Researcher: A loop tryptophan stands out at this site on a haloacid dehalogenase from Hyphomicrobiales. We start with a 75-residue minibinder.

Target: MTAAIHSIWLMPCSADGAILSDIAAGLSHRFGTPLFTPHLTMKGDSDLPLPTLEAEIAQAAAETAGFSEAVAEIETGEAYFRSFYARFAVTPALAKLKQQLDGQATDVFLPHVSLLYGPVAAEQKAEAAKETARALVGRTIRFDRLCVVTSGQDIPITQWRSVAAARLG

Binder: SYFERVRELLGDRFSDDEIREILALAVRLYVPGRGRLKERFRRESPEAAEFAERLTDDDLDLLVEVGEEYDRKNL

A model of the two together, with the target as the first chain:
Amino acid sequence: MTAAIHSIWLMPCSADGAILSDIAAGLSHRFGTPLFTPHLTMKGDSDLPLPTLEAEIAQAAAETAGFSEAVAEIETGEAYFRSFYARFAVTPALAKLKQQLDGQATDVFLPHVSLLYGPVAAEQKAEAAKETARALVGRTIRFDRLCVVTSGQDIPITQWRSVAAARLG
Amino acid sequence: SYFERVRELLGDRFSDDEIREILALAVRLYVPGRGRLKERFRRESPEAAEFAERLTDDDLDLLVEVGEEYDRKNL
């Protein structure tokens, strides 16, 4: 029997989330790829009990005010779940939160918000990335929530869902 | 930890600061295959290109493995 798998996502505020979701929806429509909720993963593929993860996000959220980070670059890659994304610098705020939530496993951190999943021709992604960069690079994204989510590469994206949330202070 | 795994292999040839940079690059530039990863390093910056020429095939295999593991766990 495998334990349930959850992740912890740092979420954009409603307004910035809508901007990112609109871009992700446009890319999904353009390329025929799955739709998903844009997010910044703080802890992935955890088999810790849900009450433990709920306590972790509650404590981190109580200790952390909402904060904003600038999109550093739009990047593309060959991994299915990191195919096309907004990359952030590892700022003190992001690093502190990552250490708190995932410190036993975190000596490398690539903070990113994916906008497109799946294989798409490199040339088409490069073109779309230039367009997306004009819209997003330098824009600040406010993060205001932590979520425990059912997600993972072995879980169909249509079944990904938030099961607990905590608002940053 | 990823740093400790990479340091175990690279530590006699690279400083801790260099290893942190190499690890960050390997995660960001992940592609399957050591030759492809080496070429991604070469094209990224002069500093990354210099690392690419000092990394052995065994180093690159480990870095591909680390990048793949990171990607699987950080959707």

Modeller: That is the target's W160, beneath the binder's last residue. All structures and binding changes here are computed, not measured. Whenever I describe a contact, the binder residue comes first and its target partners follow.

Researcher: My budget covers only improvements. Does R36N with K73N qualify?

Modeller: It doesn't; predicted binding goes down. R36 had a salt bridge with E78, and K73 grazed G44 and D45. The mutant has no reliable pose, so losing the bridge is only a possible cause.

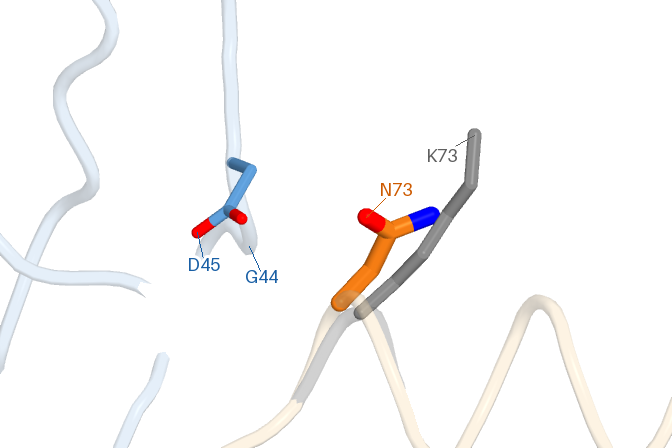
K73N near target G44 and D45, with the old side chain gray, the new one orange and target residues blue. Each close-up shows one of several predicted models, with close polar atoms joined by dashes; the text goes by what most predictions agree on, which may be fewer bonds.

Researcher: Is the D71T, L75P mutant a poorer binder than the starting design?

Modeller: No, it is predicted to be far better and becomes the current lead. In helix 5, T71 replaces a salt bridge to R82 with a hydrogen bond and packing. Terminal P75 still rests on F81 and W160, adds packing on Y117, and switches a backbone hydrogen bond from Y117 to T41. Binder K73 and N74 gain hydrogen bonds to the backbone of D45 and G44. Proline's rigid ring may seat the tail among the aromatics, but either mutation could contribute.

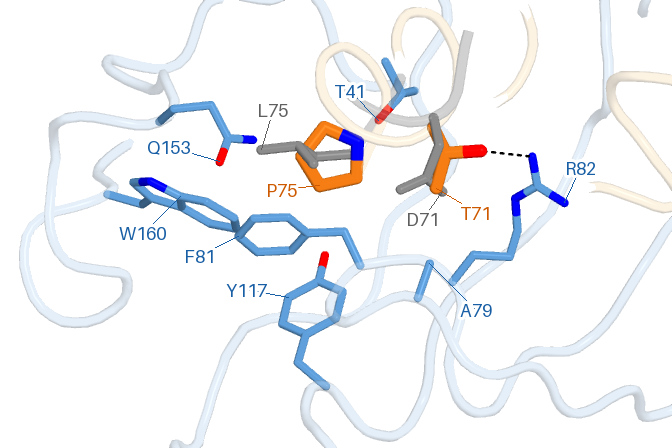
L75P and D71T with target T41, F81, R82, Y117 and W160.

Researcher: Verdict on P32Q?

Modeller: Beneficial in the prediction, so it joins the current lead. Loop residue P32 only brushed E78, and Q32 has no lasting contact. N74 and P75 gain backbone hydrogen bonds to R82 and H112, while V27 and T71 lose their bonds to R82. The benefit seems indirect, perhaps from a more flexible loop.

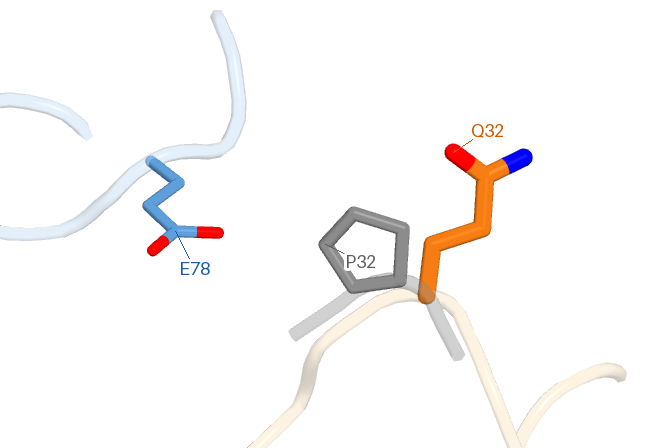
P32Q near target E78.

Researcher: Does Y30F with Y70F earn a place in the budget?

Modeller: No, computed binding falls. Loop residue 30 leaves A79. F70 still lies against V108 and L110 but, lacking a hydroxyl, loses the hydrogen bond to L110's backbone. The pose shifts and the tail loses bonds too; either mutation could be responsible.

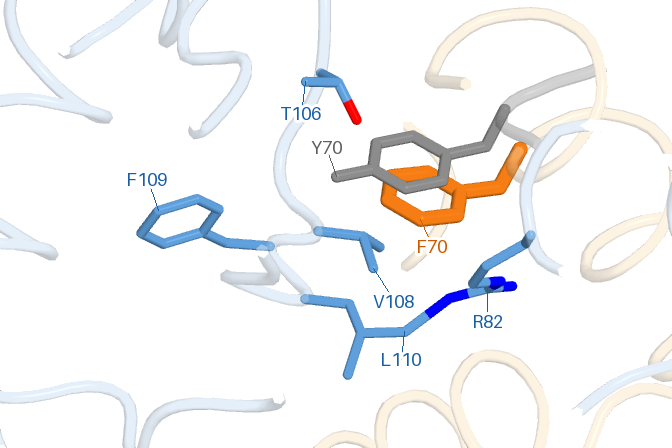
Y70F with target V108, F109 and L110.

Researcher: Is V27F with R40D poorer than the current lead?

Modeller: Yes, far poorer as modelled. In helix 2, V27 touched V108 and L110, whereas the bulkier F27 touches only V108. In helix 3, R40D removes a salt bridge to E78 and puts an acid near an acid. Both changes plausibly hurt.

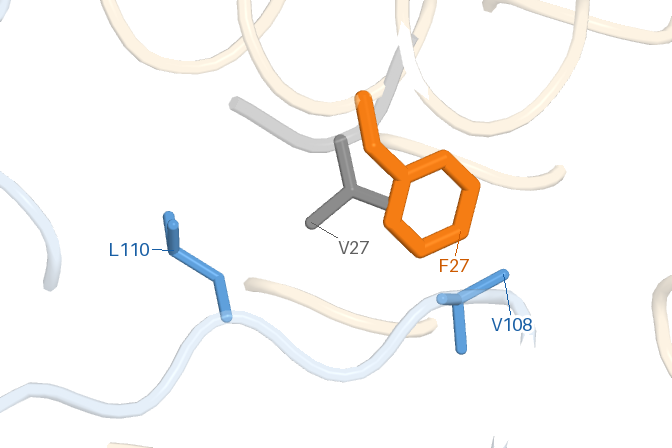
V27F with target V108 and L110.

Researcher: Your verdict on F3Q, R20Q and P75Y together?

Modeller: Predicted to be strongly detrimental. Residue 3 trades packing on D107 for a hydrogen bond to Q104's backbone, and Q20 merely skims D107. Y75 reaches farther, to D45, S151 and G152, but loses proline's backbone bonds to H39 and T41. Those may matter more than reach, though no mutation is isolated.

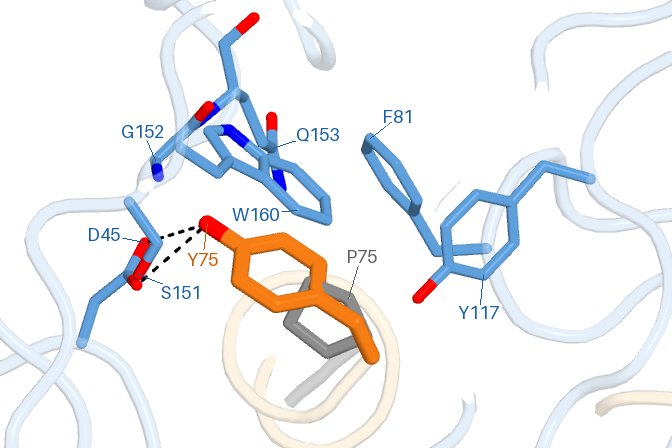
P75Y with target D45, F81, Y117 and W160.

Researcher: Is Y30K worth paying for?

Modeller: No, expected binding drops. The tyrosine sat against A79; lysine lies against R82 instead, and Y70 loses its bond to L110. Exchanging ring packing for a positive charge beside arginine may explain it.

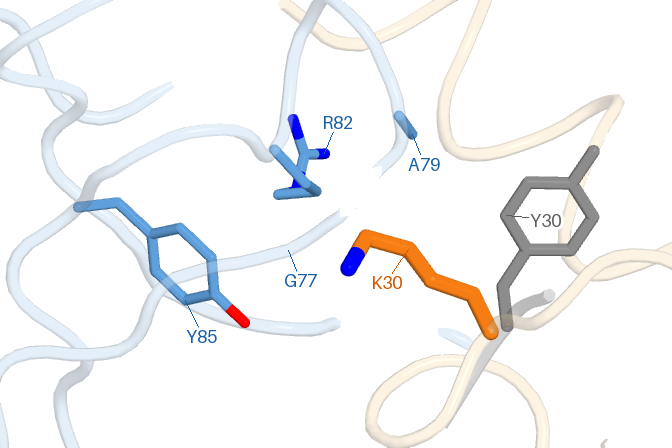
Y30K with target A79 and R82.

Researcher: Do A24K, R34K and F51L make a poorer binder?

Modeller: No, a better one by prediction, and all are carried forward. None of these helical positions had a stable contact, and now only K24 brushes D107, whose charge suits it. Binder S1 and Y2 gain backbone hydrogen bonds with Q104, while Y70 loses its bond to L110. The N-terminus may sit better, but the contacts don't reveal which mutation helps.

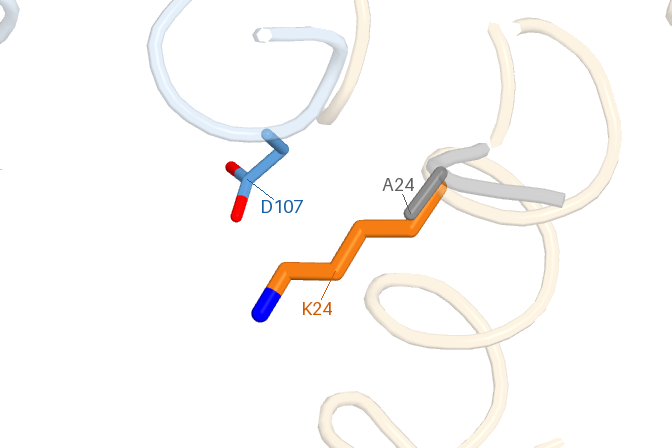
A24K near target D107.

Researcher: Verdict on R40K with N74Q?

Modeller: Detrimental, as computed. R40 only skimmed E78 by now, and K40 has no persistent contact. Q74 stays against T41 and gains a backbone bond to H112, but loses the hydrogen bond to G44's backbone. The longer amide may overshoot, though R40K could share the blame.

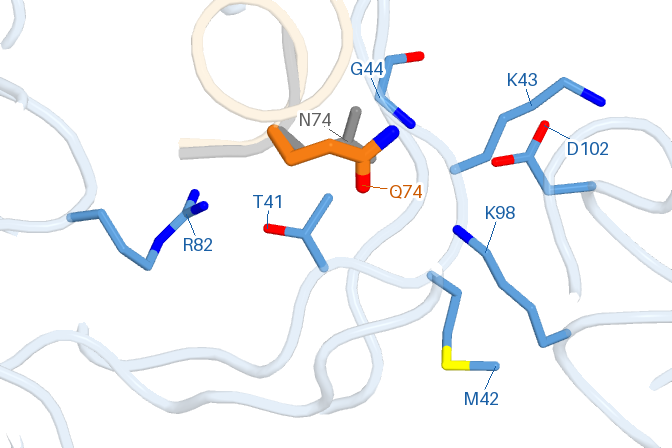
N74Q with target T41, G44 and R82.

Researcher: Does K73N alone qualify for the budget?

Modeller: It doesn't; predicted binding is flat, so K73 stays. Both residues bond to D45 backbone to backbone, which needs no particular side chain, though Y2 loses its bond to Q104. This casts suspicion on R36N in the first mutant, albeit in a different background.

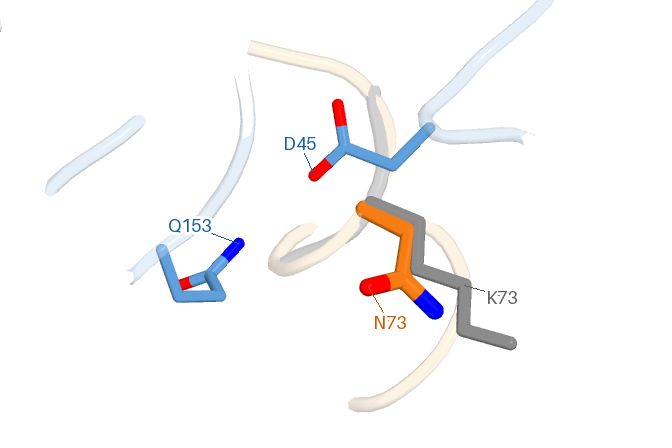
K73N with target D45 and Q153.

Researcher: Is the L23W, Y30L, N74A mutant poorer?

Modeller: Yes, predicted to be much poorer. In helix 2, W23 keeps V108 but loses D107. L30 misses A79, and A74, without an amide, loses the G44 bond as well as packing on T41. Y2 also comes away from Q104, A105 and V108. With losses so widespread, no single cause emerges.

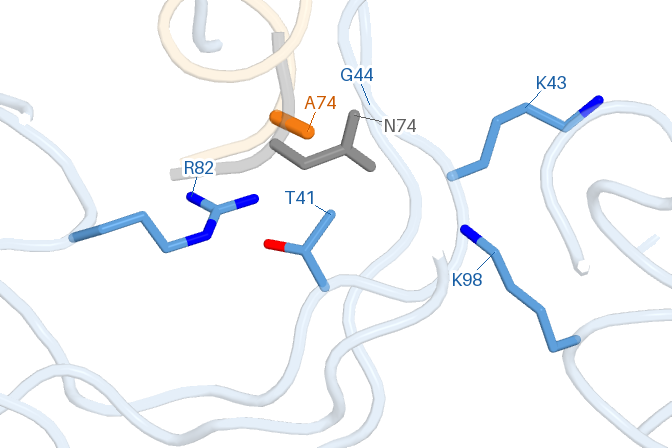
N74A with target T41, G44 and R82.

Researcher: Verdict on S1M, T71I and P75L?

Modeller: Strongly detrimental in the model. M1 still touches Q104 but loses its backbone bond. I71 spreads from R82 onto A79 and F81. L75 keeps F81 and W160 but trades its backbone bond to T41 for one to Y117. Added hydrophobic bulk apparently fails to offset the lost anchors.

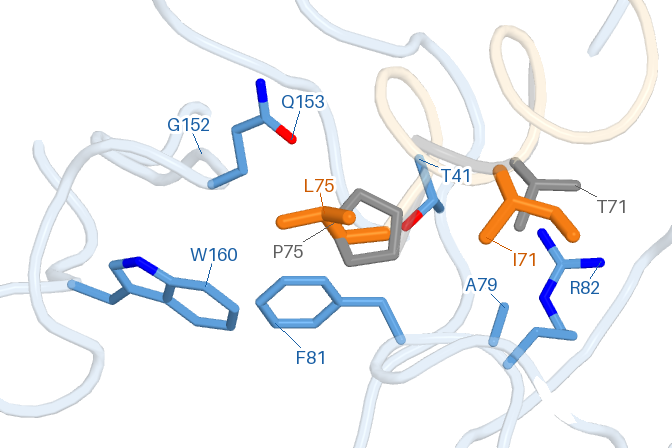
P75L and T71I with target T41, F81, R82 and W160.

Researcher: Should I spend on Y2W with R20N?

Modeller: No, predicted binding falls sharply. Y2 bonded to Q104's backbone and lay against A105 and V108; W2 holds none of these. N20 still touches D107 but, being neutral, loses the salt bridge arginine had gained. Binder F3 and R7 pick up some of these partners, seemingly without compensating.

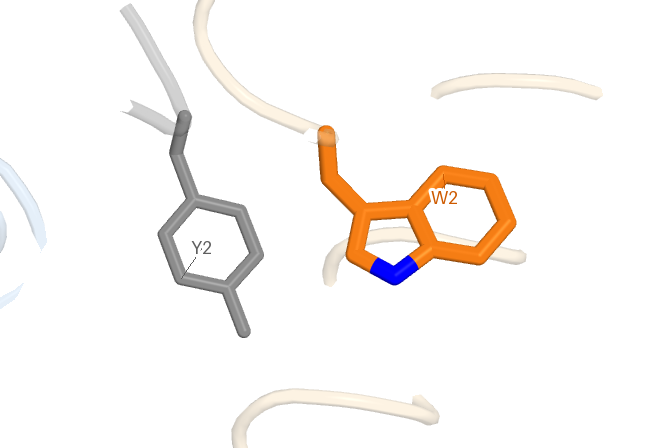
Y2W, with the old binder laid onto the new pose and no target residue close enough to draw.

Researcher: Does R28Y give a poorer binder?

Modeller: Yes, by prediction. In helix 2, R28 sat near the like-charged R87, whereas Y28 hydrogen-bonds to E75 and packs against it and L110. That looks favorable locally, but S1 loses its bond to Q104, L23 leaves D107, and Y70 loses a bond to K98. Those losses may outweigh the gain.

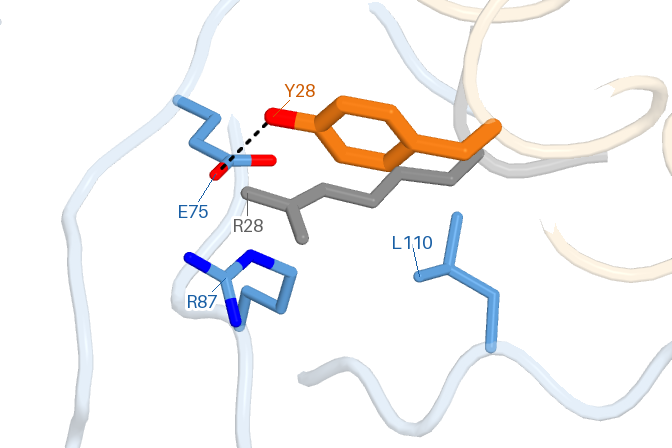
R28Y with target E75, R87 and L110.

Researcher: Verdict on L23F?

Modeller: Computed to be very detrimental. Leucine touched D107 and V108; phenylalanine keeps only V108, and S1 and Y2 lose their bonds to Q104. As with W23, a large ring may pry the N-terminus away.

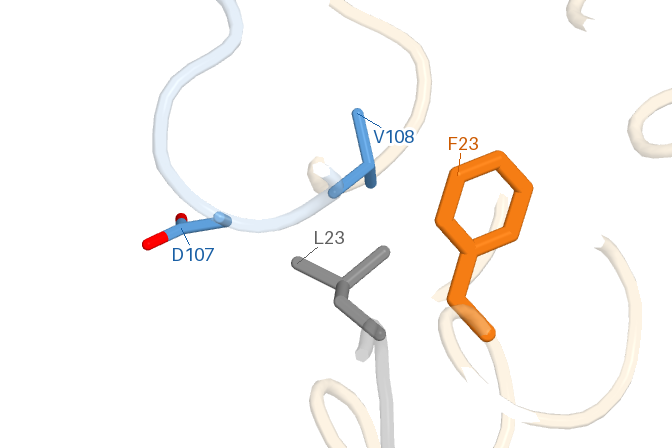
L23F with target D107 and V108.

Researcher: Do F3Y, T71E and R72Q together qualify?

Modeller: They don't; modelled binding declines. Y3 packs against D107, which F3 now only grazed. E71 adds packing on A79 and F81 and bonds to the backbone of Y80 and F81, while Q72 retains the backbone bond to Q153. L23 loses D107, but the contacts don't clearly explain the decline.

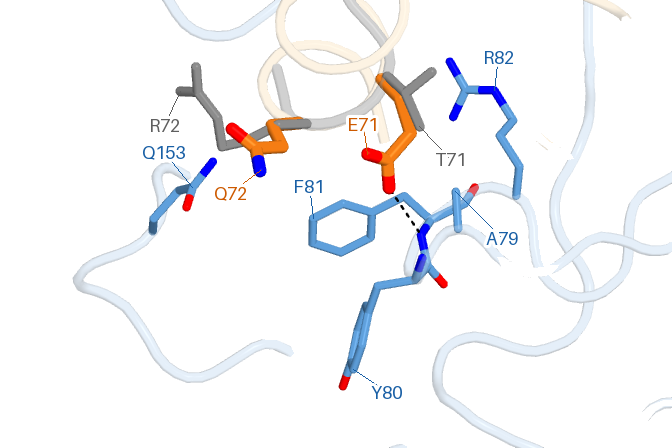
T71E and R72Q with target A79, Y80, F81, R82 and Q153.

Researcher: Which design is best overall?

Modeller: The one carrying A24K, P32Q, R34K, F51L, D71T and L75P. Its modelled interface is confident, and it is predicted to bind far better than the start.

Final binder: SYFERVRELLGDRFSDDEIREILKLAVRLYVQGKGRLKERFRRESPEAAELAERLTDDDLDLLVEVGEEYTRKNP

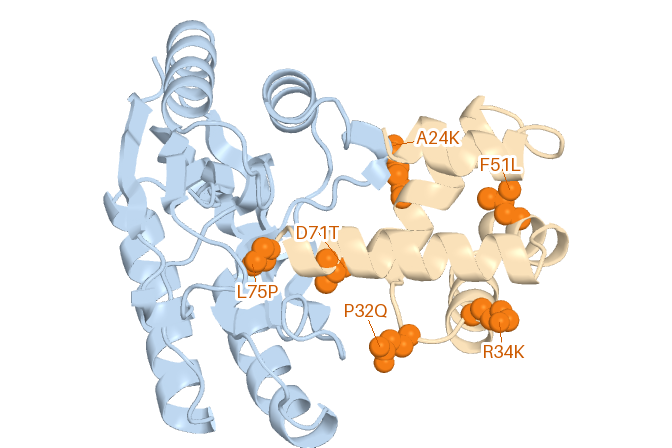
The final complex, with the target pale blue, the binder pale orange and changed side chains as orange spheres.

Researcher: What does this target want from a binder?

Modeller: The predictions favor anchors at both ends of the binder. At the tail, they favor compact P75 against F81, Y117 and W160, with backbone bonds to T41 and H112, plus N74's short amide reaching G44 and T71 against R82. Position 73 works through its backbone and tolerates asparagine.

At the other end, they favor S1 and Y2 bonded to Q104, with aliphatic L23 and V27 and aromatic Y70 against V108. In between, they favor Y30 on A79, and arginines at 20 and 36 paired with D107 and E78. Many of these preferences rest on combined mutations.

They argue against aromatic bulk at 23, lysine at 30 and tyrosine at 28, and less certainly against larger side chains at 2, 27 and 75. New local contacts tend not to pay when the anchors slip.